# Substitutions in an antibody Fv directed at a RelE/ParE family toxin

The target was a type II toxin-antitoxin system RelE/ParE family toxin.

Target sequence: MIVVRLTPLAEAELEAIADYIARDNPRRALSFVQELRDRCLSLADMPLTFPLVPRYEDRGIRHRVHGNYQIFYRVLGDPPARIDVLHVLHSARNYAALLFD

Starting Fv sequence: VH: QVQLQQSGPRLVRPSQTLSLTCAISGDSIKNPLHDWSWIRQSPSRGLEWLGRTYVYEGGGNDYAVSVKSRITVNPDTSRNQFTLQLNSVTPEDTALYYCARIKLKLLVRPGDYFDYWGQGTLVTVSS VL: QSALTQPASVSGSPGQSITISCTGTSSDVRYYRIRNWYQQHPDKAPKVLLYEVSNRASGVSSRFSGSKSGNTASLTISGLQAEDQADYHCSSQLLNNGFVFGGGTKLTVL

Backbone model:
Amino acid sequence: MIVVRLTPLAEAELEAIADYIARDNPRRALSFVQELRDRCLSLADMPLTFPLVPRYEDRGIRHRVHGNYQIFYRVLGDPPARIDVLHVLHSARNYAALLFD
Amino acid sequence: QVQLQQSGPRLVRPSQTLSLTCAISGDSIKNPLHDWSWIRQSPSRGLEWLGRTYVYEGGGNDYAVSVKSRITVNPDTSRNQFTLQLNSVTPEDTALYYCARIKLKLLVRPGDYFDYWGQGTLVTVSS
Amino acid sequence: QSALTQPASVSGSPGQSITISCTGTSSDVRYYRIRNWYQQHPDKAPKVLLYEVSNRASGVSSRFSGSKSGNTASLTISGLQAEDQADYHCSSQLLNNGFVFGGGTKLTVL
Repeated sequence: MIVVRLTPLAEAELEAIADYIARDNPRRALSFVQELRDRCLSLADMPLTFPLVPRYEDRGIRHRVHGNYQIFYRVLGDPPARIDVLHVLHSARNYAALLFD
Repeated sequence: QVQLQQSGPRLVRPSQTLSLTCAISGDSIKNPLHDWSWIRQSPSRGLEWLGRTYVYEGGGNDYAVSVKSRITVNPDTSRNQFTLQLNSVTPEDTALYYCARIKLKLLVRPGDYFDYWGQGTLVTVSS
Repeated sequence: QSALTQPASVSGSPGQSITISCTGTSSDVRYYRIRNWYQQHPDKAPKVLLYEVSNRASGVSSRFSGSKSGNTASLTISGLQAEDQADYHCSSQLLNNGFVFGGGTKLTVL
């Protein structure tokens, strides 16, 4: 069984996404953040399905798109046993600086 | 039963490197459900988290901002142990040093805590 | 300076209940309101009492309980006993995957 862990920073980013959407639509903020959480949890069923971040494949970080957002995660253990969700970011952001500095 | 056994010198001269080792029994350093950490304690600063290491392809560490420029925590999977190296020490680094295992909060919400601690090593930085 | 504030000392008589508070600042960027509690007897390593505010670690007596209201977590020890005399540390998790500890509370059993 593969366990999924959101890092403290990823959890904070989900809360910020919820706050941003809630300015105009509080019910949608809750439902959308729940969708993002569900996409994080379901990584346990398909840990290697989504691609490594292009040009940084040797860093072992994968990404999954949901709406205008991306879930960045890494897989630990061989065979896979743990997934750390590192960031949840809007697709337009310069994520390479945050992930690979 | 999980046990963390520390070793290393107790006296270090200023400007040198403090180096400690934590040997793990009853668990594997490669266990992906646990991370491994160093913490120190002094009368003036109390308990202070220094860094954590986790073993995966490519390796990984997180360090406290206050020591990030001077600290290295290294796993040694062949010996089932991990080390602390703290460079350029001063008397302010005099403290009781602990290694500890981090038990991870499962599911999506973080809630990590230290469930096993080493015995502690008092390191004095002095001429 | 610690981001988690605990009283420096608390005292009680055997059989009483006492409470130790742990308050975080409201202005920090930490999102985790989860508090862990550690007990430390003299010359011993800390040992976990409570995690995630109120969950008791294995082997911890039901006399130890935890709660949280807003930014303040509380450790309550009921039926105070002499062996409860120790230092008590709260902690929380930081955004950098790290931890912060409170300054600690010395409990004296009269």

All structures and effects on binding described here were computed, not measured.

## Step 1: L:N97V

The substitution L:N97V was expected to hurt binding (H: and L: mark the antibody's heavy and light chains, target residues have no prefix, and each chain is numbered sequentially). In CDR-L3, L:N97 had formed a hydrogen bond with R5. A valine side chain cannot accept such a bond, which may explain why the variant had no reliable placement on the target. The starting Fv remained the parent sequence.

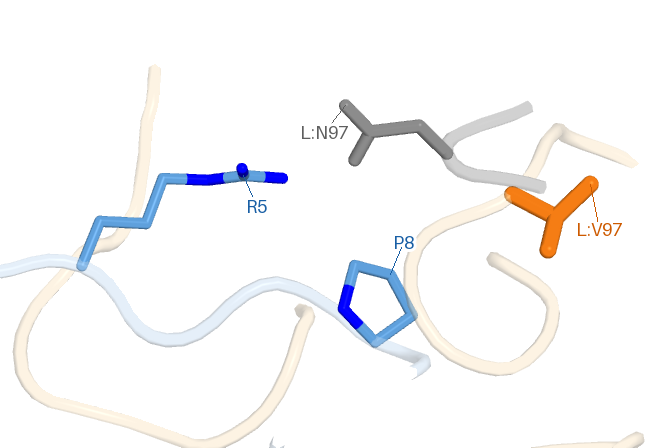
L:N97V near R5 and P8, overlaid on the parent's pose, with the old side chain gray, the new one orange and target residues blue. Dashes in these pictures mark polar contacts in a single prediction; the description keeps to bonds found in a majority of the models.

## Step 2: H:D35T

The predicted effect of H:D35T was negative, and it was discarded. The CDR-H1 aspartate had formed a salt bridge with R82. Threonine offered no charge to pair with the arginine, a likely cause of the decline, although the new complex was too uncertain to inspect.

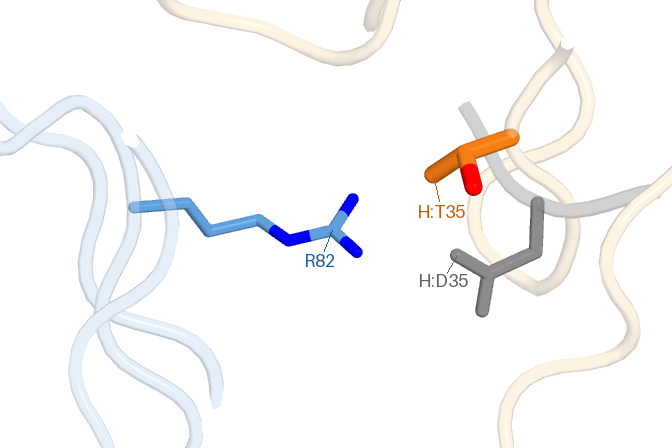
H:D35T beside target residue R82.

## Step 3: H:L106T + L:N97D

Together, H:L106T + L:N97D had a large positive predicted effect and gave the new parent sequence. L:D97 replaced the hydrogen bond to R5 with a salt bridge and also packed against P8. In CDR-H3, the smaller, more polar H:T106 rested on V3, as leucine had.

The Fv also shifted. H:P32 reached V3 and H:L107 settled against V4 and L6, while H:V108 left L6 and H:P110 left P8 and E11. Charge pairing and a closer fit along the target's first strand may both have contributed, but neither substitution was tested alone.

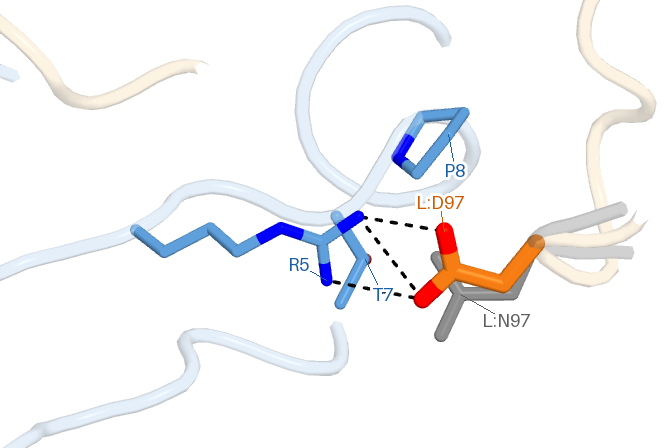
L:N97D with target residues R5, T7 and P8.

## Step 4: H:G59E + L:L94R

The pair H:G59E + L:L94R was expected to hurt greatly and was dropped. H:G59 in CDR-H2 had only grazed R74 and L76, as L:L94 in CDR-L3 had grazed P8. No dependable pose emerged for the variant. Long, charged side chains may have crowded the interface or reshaped these loops, and either substitution could have been responsible.

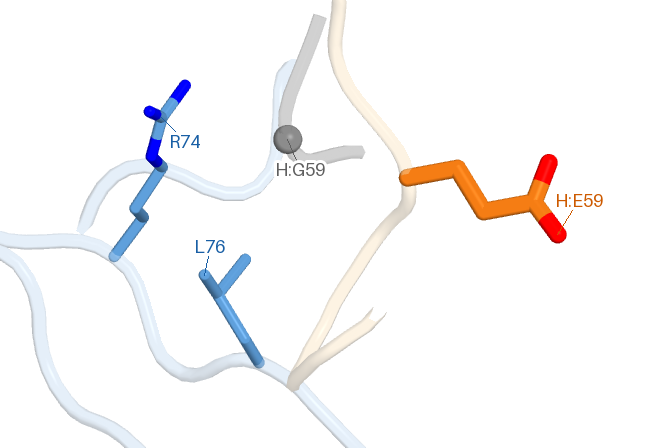
H:G59E near R74 and L76, overlaid on the parent's pose.

## Step 5: H:T106R

H:T106R had a strongly negative predicted effect, so threonine stayed. Both leucine and threonine had fitted against V3, whereas arginine left the binding mode unresolved. Its length, or its positive charge so near R5, plausibly suited this strand poorly.

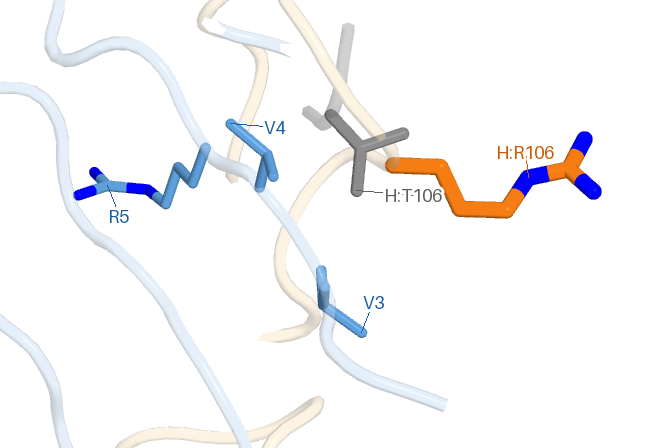
H:T106R alongside V3, V4 and R5.

## Step 6: H:Y54H + H:K105R

For H:Y54H + H:K105R, the predicted effect was large and negative, and neither was kept. H:Y54 in CDR-H2 had lightly brushed R74 and R82, while H:K105 in CDR-H3 had formed a salt bridge with E11. The variant could not be placed with confidence. Arginine preserved the charge, so its broader tip may have fitted badly, though the histidine could also have been at fault.

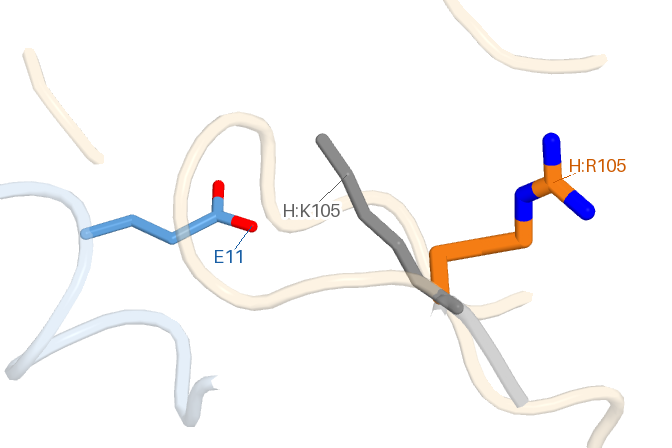
H:K105R near E11, overlaid on the parent's pose.

## Step 7: H:Y56L

H:Y56L was expected to help greatly and entered the parent sequence. The CDR-H2 tyrosine had lain against L76, G77 and A81; leucine lay against L76 and R82. Its neighbor H:E57 gained packing and a main-chain hydrogen bond with G77, although H:T106 lost its contact with V3. The smaller hydrophobic side chain apparently still covered L76 while letting the two backbones approach each other.

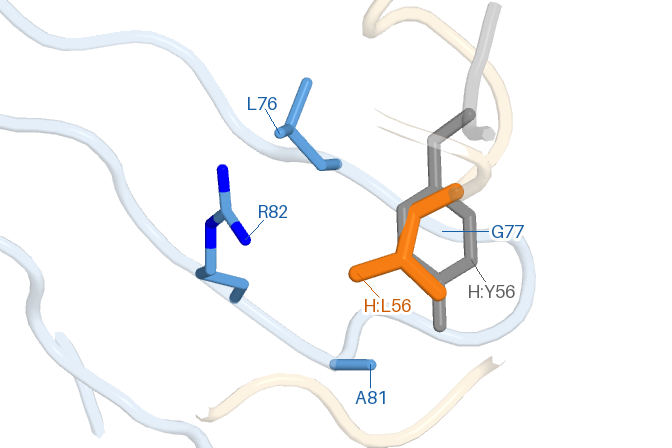
H:Y56L among L76, G77, A81 and R82.

## Step 8: H:L56F + L:Y31S

Combining H:L56F + L:Y31S gave a negative predicted effect, leaving the parent sequence unchanged. Phenylalanine resumed the earlier tyrosine's contacts with L76, G77 and A81, and H:E57 no longer packed against G77. Neither residue at L:31 touched the target consistently. This suggested that an aromatic ring at H:56 was the problem, without excluding an indirect effect of the serine.

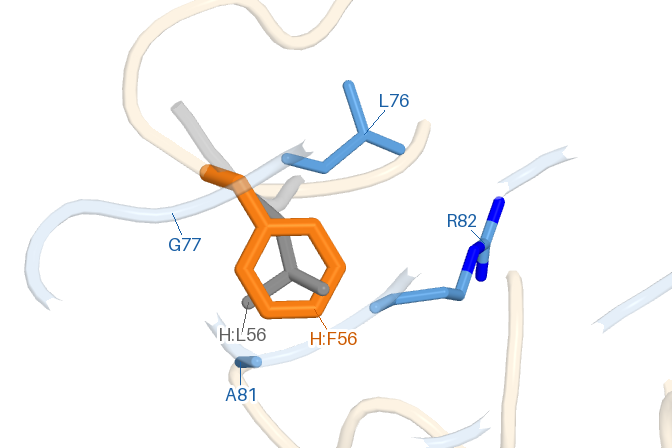
H:L56F among L76, G77, A81 and R82.

## Step 9: L:R33K

The predicted effect of L:R33K was about neutral, and arginine was retained. In CDR-L1, it had packed against E11 and formed salt bridges with E11 and E15 on a target helix. Lysine kept only the bridge to E15. Elsewhere, H:K105 lost its packing against E11 and H:T106 regained V3. A positive charge near this acidic patch seemed to matter more than its exact arrangement.

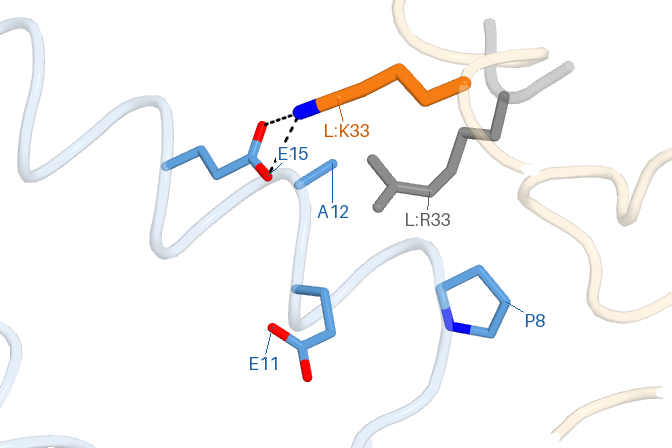
L:R33K facing P8, E11, A12 and E15.

## Step 10: H:Y54R

H:Y54R was expected to make little difference and was not adopted. Tyrosine had skimmed R5, R74, R82 and D84. Arginine packed against L76 and formed a salt bridge with D84, but also brought its charge close to R5 and R82. Attraction and repulsion may have roughly canceled.

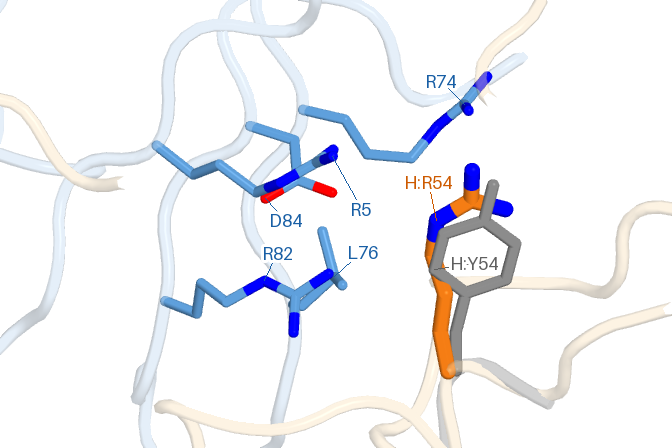
H:Y54R with R5, R74, L76, R82 and D84.

## Step 11: H:Y54K

With H:Y54K, predicted binding was essentially unchanged, and tyrosine stayed. Lysine also paired with D84 while lying near R5 and R82, consistent with the same electrostatic trade. H:T106 regained V3, but H:E57 and H:L104 lost their packing against G77 and R82, respectively, and a backbone hydrogen bond from H:G59 to R74 disappeared.

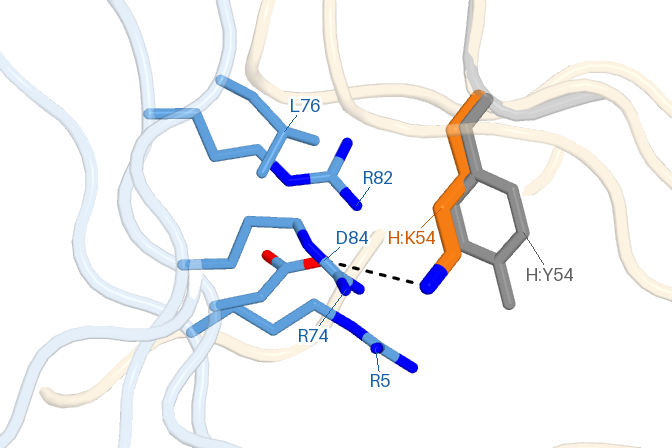
H:Y54K with R5, R74, L76, R82 and D84.

## Step 12: L:R33N

L:R33N was expected to hurt severely and was rejected. Short, neutral asparagine made no lasting contact where arginine had engaged E11 and E15. The losses extended across the interface, to H:E57 packing on G77, the H:G59 bond to R74 and L:L95 packing on P8. Because lysine had been tolerated, the likely requirement was a long, positively charged side chain.

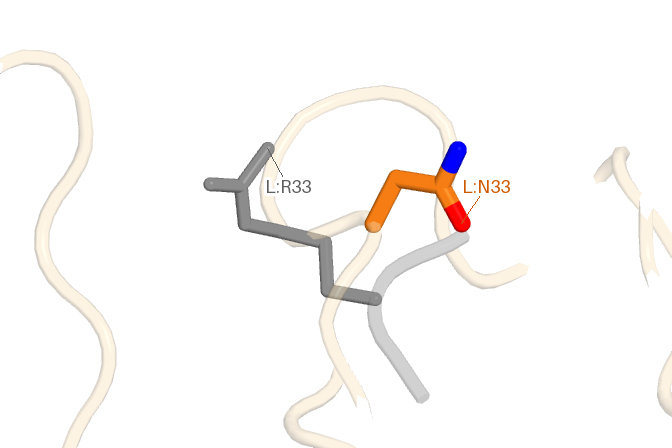
L:R33N with the old binder overlaid on the new pose and no target residue close enough to draw.

## Step 13: H:H34Y + H:L107I

The predicted effect of H:H34Y + H:L107I was positive, and both joined the parent sequence. H:Y34 in CDR-H1 only brushed R82, as histidine had. In CDR-H3, H:I107 kept leucine's packing against V4, L6, R37, C40 and L41, a largely hydrophobic site between strand and helix, along with the backbone hydrogen bonds to V4 and R37. These unchanged contacts did not explain the gain or reveal which substitution produced it.

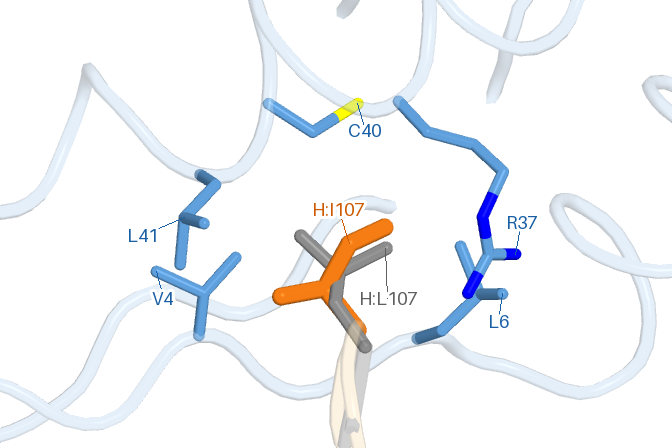
H:L107I against V4, L6, R37, C40 and L41.

## Step 14: H:D35G

H:D35G was expected to hurt, so aspartate remained. Glycine removed the salt bridge with R82. H:Y54 gained packing on that arginine, but H:P32 lost its own, and H:K105 lost a main-chain hydrogen bond with L6. Taken with the threonine result, this pointed to the value of a negative charge opposite R82.

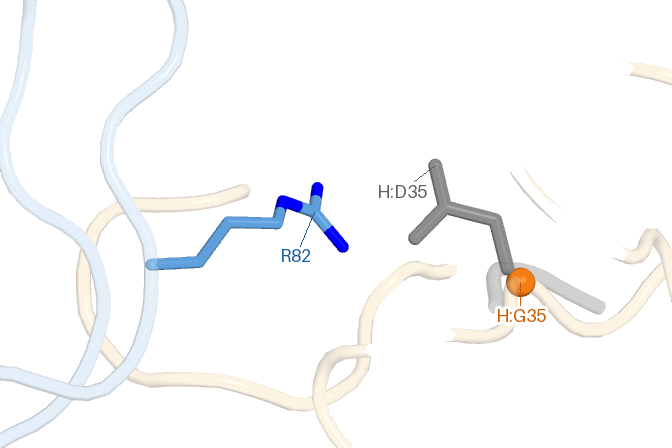
H:D35G beside target residue R82.

## Step 15: H:L104V + L:D97N

H:L104V + L:D97N had a roughly neutral predicted effect and was not carried forward. The shorter valine in CDR-H3 still touched R5 but no longer reached R82. L:N97 returned to a hydrogen bond with R5 and lost P8, while H:D112 also lost its salt bridge to R5. L:R33 gained packing on E11, but the contacts did not clearly explain this tolerance. The result cautioned against crediting L:D97 alone for step 3.

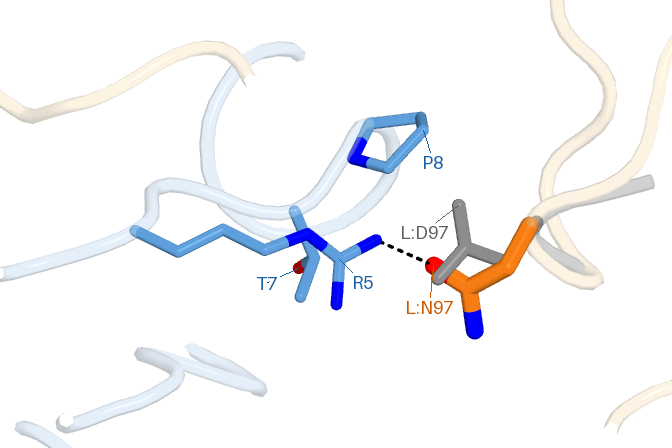
L:D97N with target residues R5, T7 and P8.

## Step 16: H:P32A + L:N55K

The pair H:P32A + L:N55K was expected neither to help nor to hurt appreciably, and the parent sequence stood. Alanine preserved proline's packing against V3, A81 and R82 and its backbone hydrogen bond to R82, suggesting that the ring was dispensable. Position L:55 in CDR-L2 had no persistent contact before or after. Near E11, the loss of a salt bridge from L:R35 may have been offset by reduced repulsion from L:E52. The bond between H:K105 and L6 was also lost.

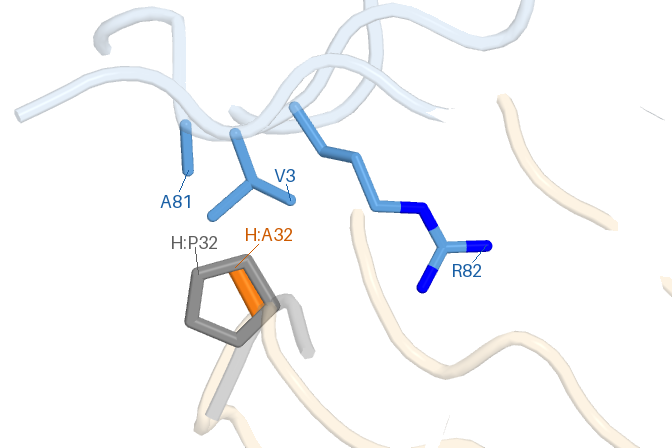
H:P32A against V3, A81 and R82.

## Step 17: H:Y54R + H:I107T

Little net effect was predicted for H:Y54R + H:I107T, which was set aside. H:R54 again touched L76 and paired with D84 near the like charge of R82. Of isoleucine's contacts, the smaller H:T107 kept only packing on L41, and contacts from H:E57, H:L104 and H:K105 were lost too. The arginine may have compensated, but it had been neutral alone, so the contacts left this outcome largely unexplained.

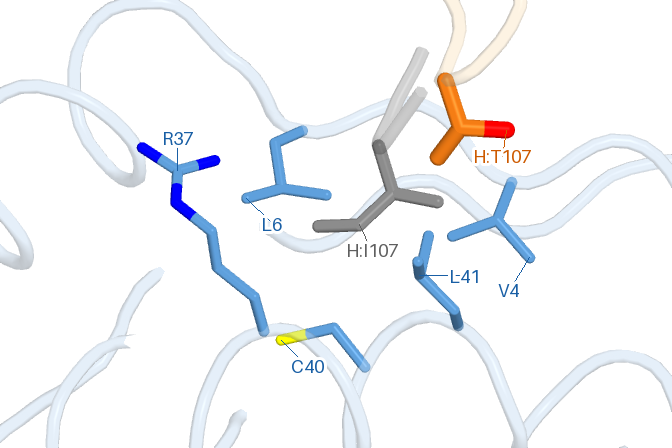
H:I107T with V4, L6, R37, C40 and L41.

## Step 18: H:E57T

The predicted effect of H:E57T was close to neutral, and glutamate was kept. Both residues packed against G77 in a target loop and made a main-chain hydrogen bond with it. An interaction made through the backbone probably depended little on the side chain.

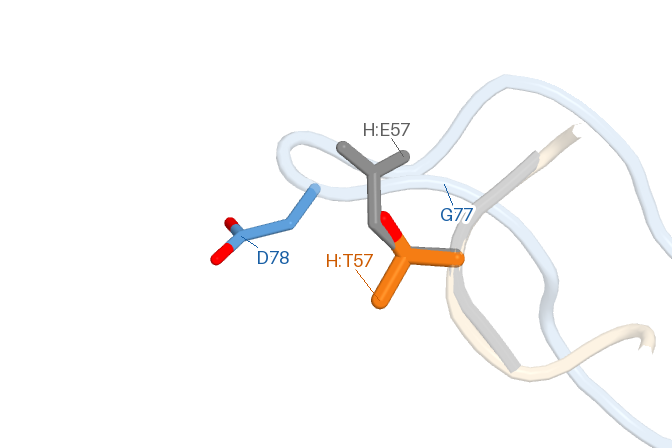
H:E57T beside G77 and D78.

## The design with H:H34Y + H:Y56L + H:L106T + H:L107I + L:N97D

The best design overall was the parent sequence established in step 13, which also carried the substitutions of steps 3 and 7. Their combined predicted effect relative to the start was strongly positive, and the interface was modeled with confidence.

Final Fv sequence: VH: QVQLQQSGPRLVRPSQTLSLTCAISGDSIKNPLYDWSWIRQSPSRGLEWLGRTYVLEGGGNDYAVSVKSRITVNPDTSRNQFTLQLNSVTPEDTALYYCARIKLKTIVRPGDYFDYWGQGTLVTVSS VL: QSALTQPASVSGSPGQSITISCTGTSSDVRYYRIRNWYQQHPDKAPKVLLYEVSNRASGVSSRFSGSKSGNTASLTISGLQAEDQADYHCSSQLLNDGFVFGGGTKLTVL

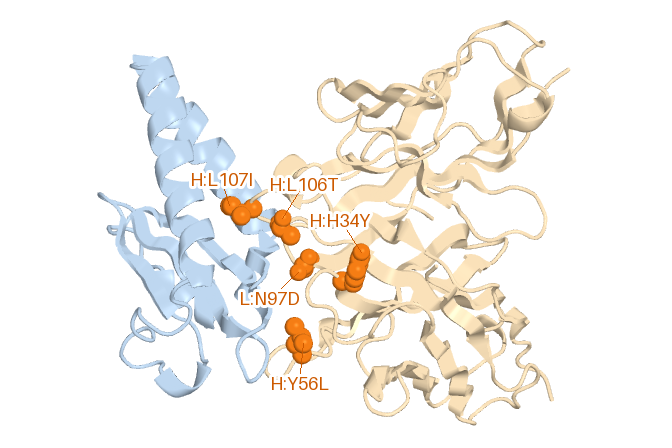
The whole final complex, with the target pale blue, the binder pale orange and side chains that differ from the start as orange spheres.

Against this target, the predictions favored complementary charges, most clearly an aspartate at H:35 facing R82 and a long, positive side chain at L:33 facing E11 and E15. H:K105 also paired with E11, and L:D97 and H:D112 with R5, although the R5 bridges appeared less essential.

For packing, they favored leucine over an aromatic ring at H:56, against L76. CDR-H3 lay along the target's first strand through backbone hydrogen bonds, with compact threonine at H:106 and isoleucine at H:107, though the benefit of neither was isolated. CDR-L3 covered P8 and L9. Alanine at H:32, arginine or lysine at H:54 and threonine at H:57 were tolerated without gain.

The predictions disfavored removing the charge at H:35 or L:33, placing valine at L:97 and placing arginine at H:106. They also argued against H:G59E + L:L94R and H:Y54H + H:K105R, each judged only as a pair.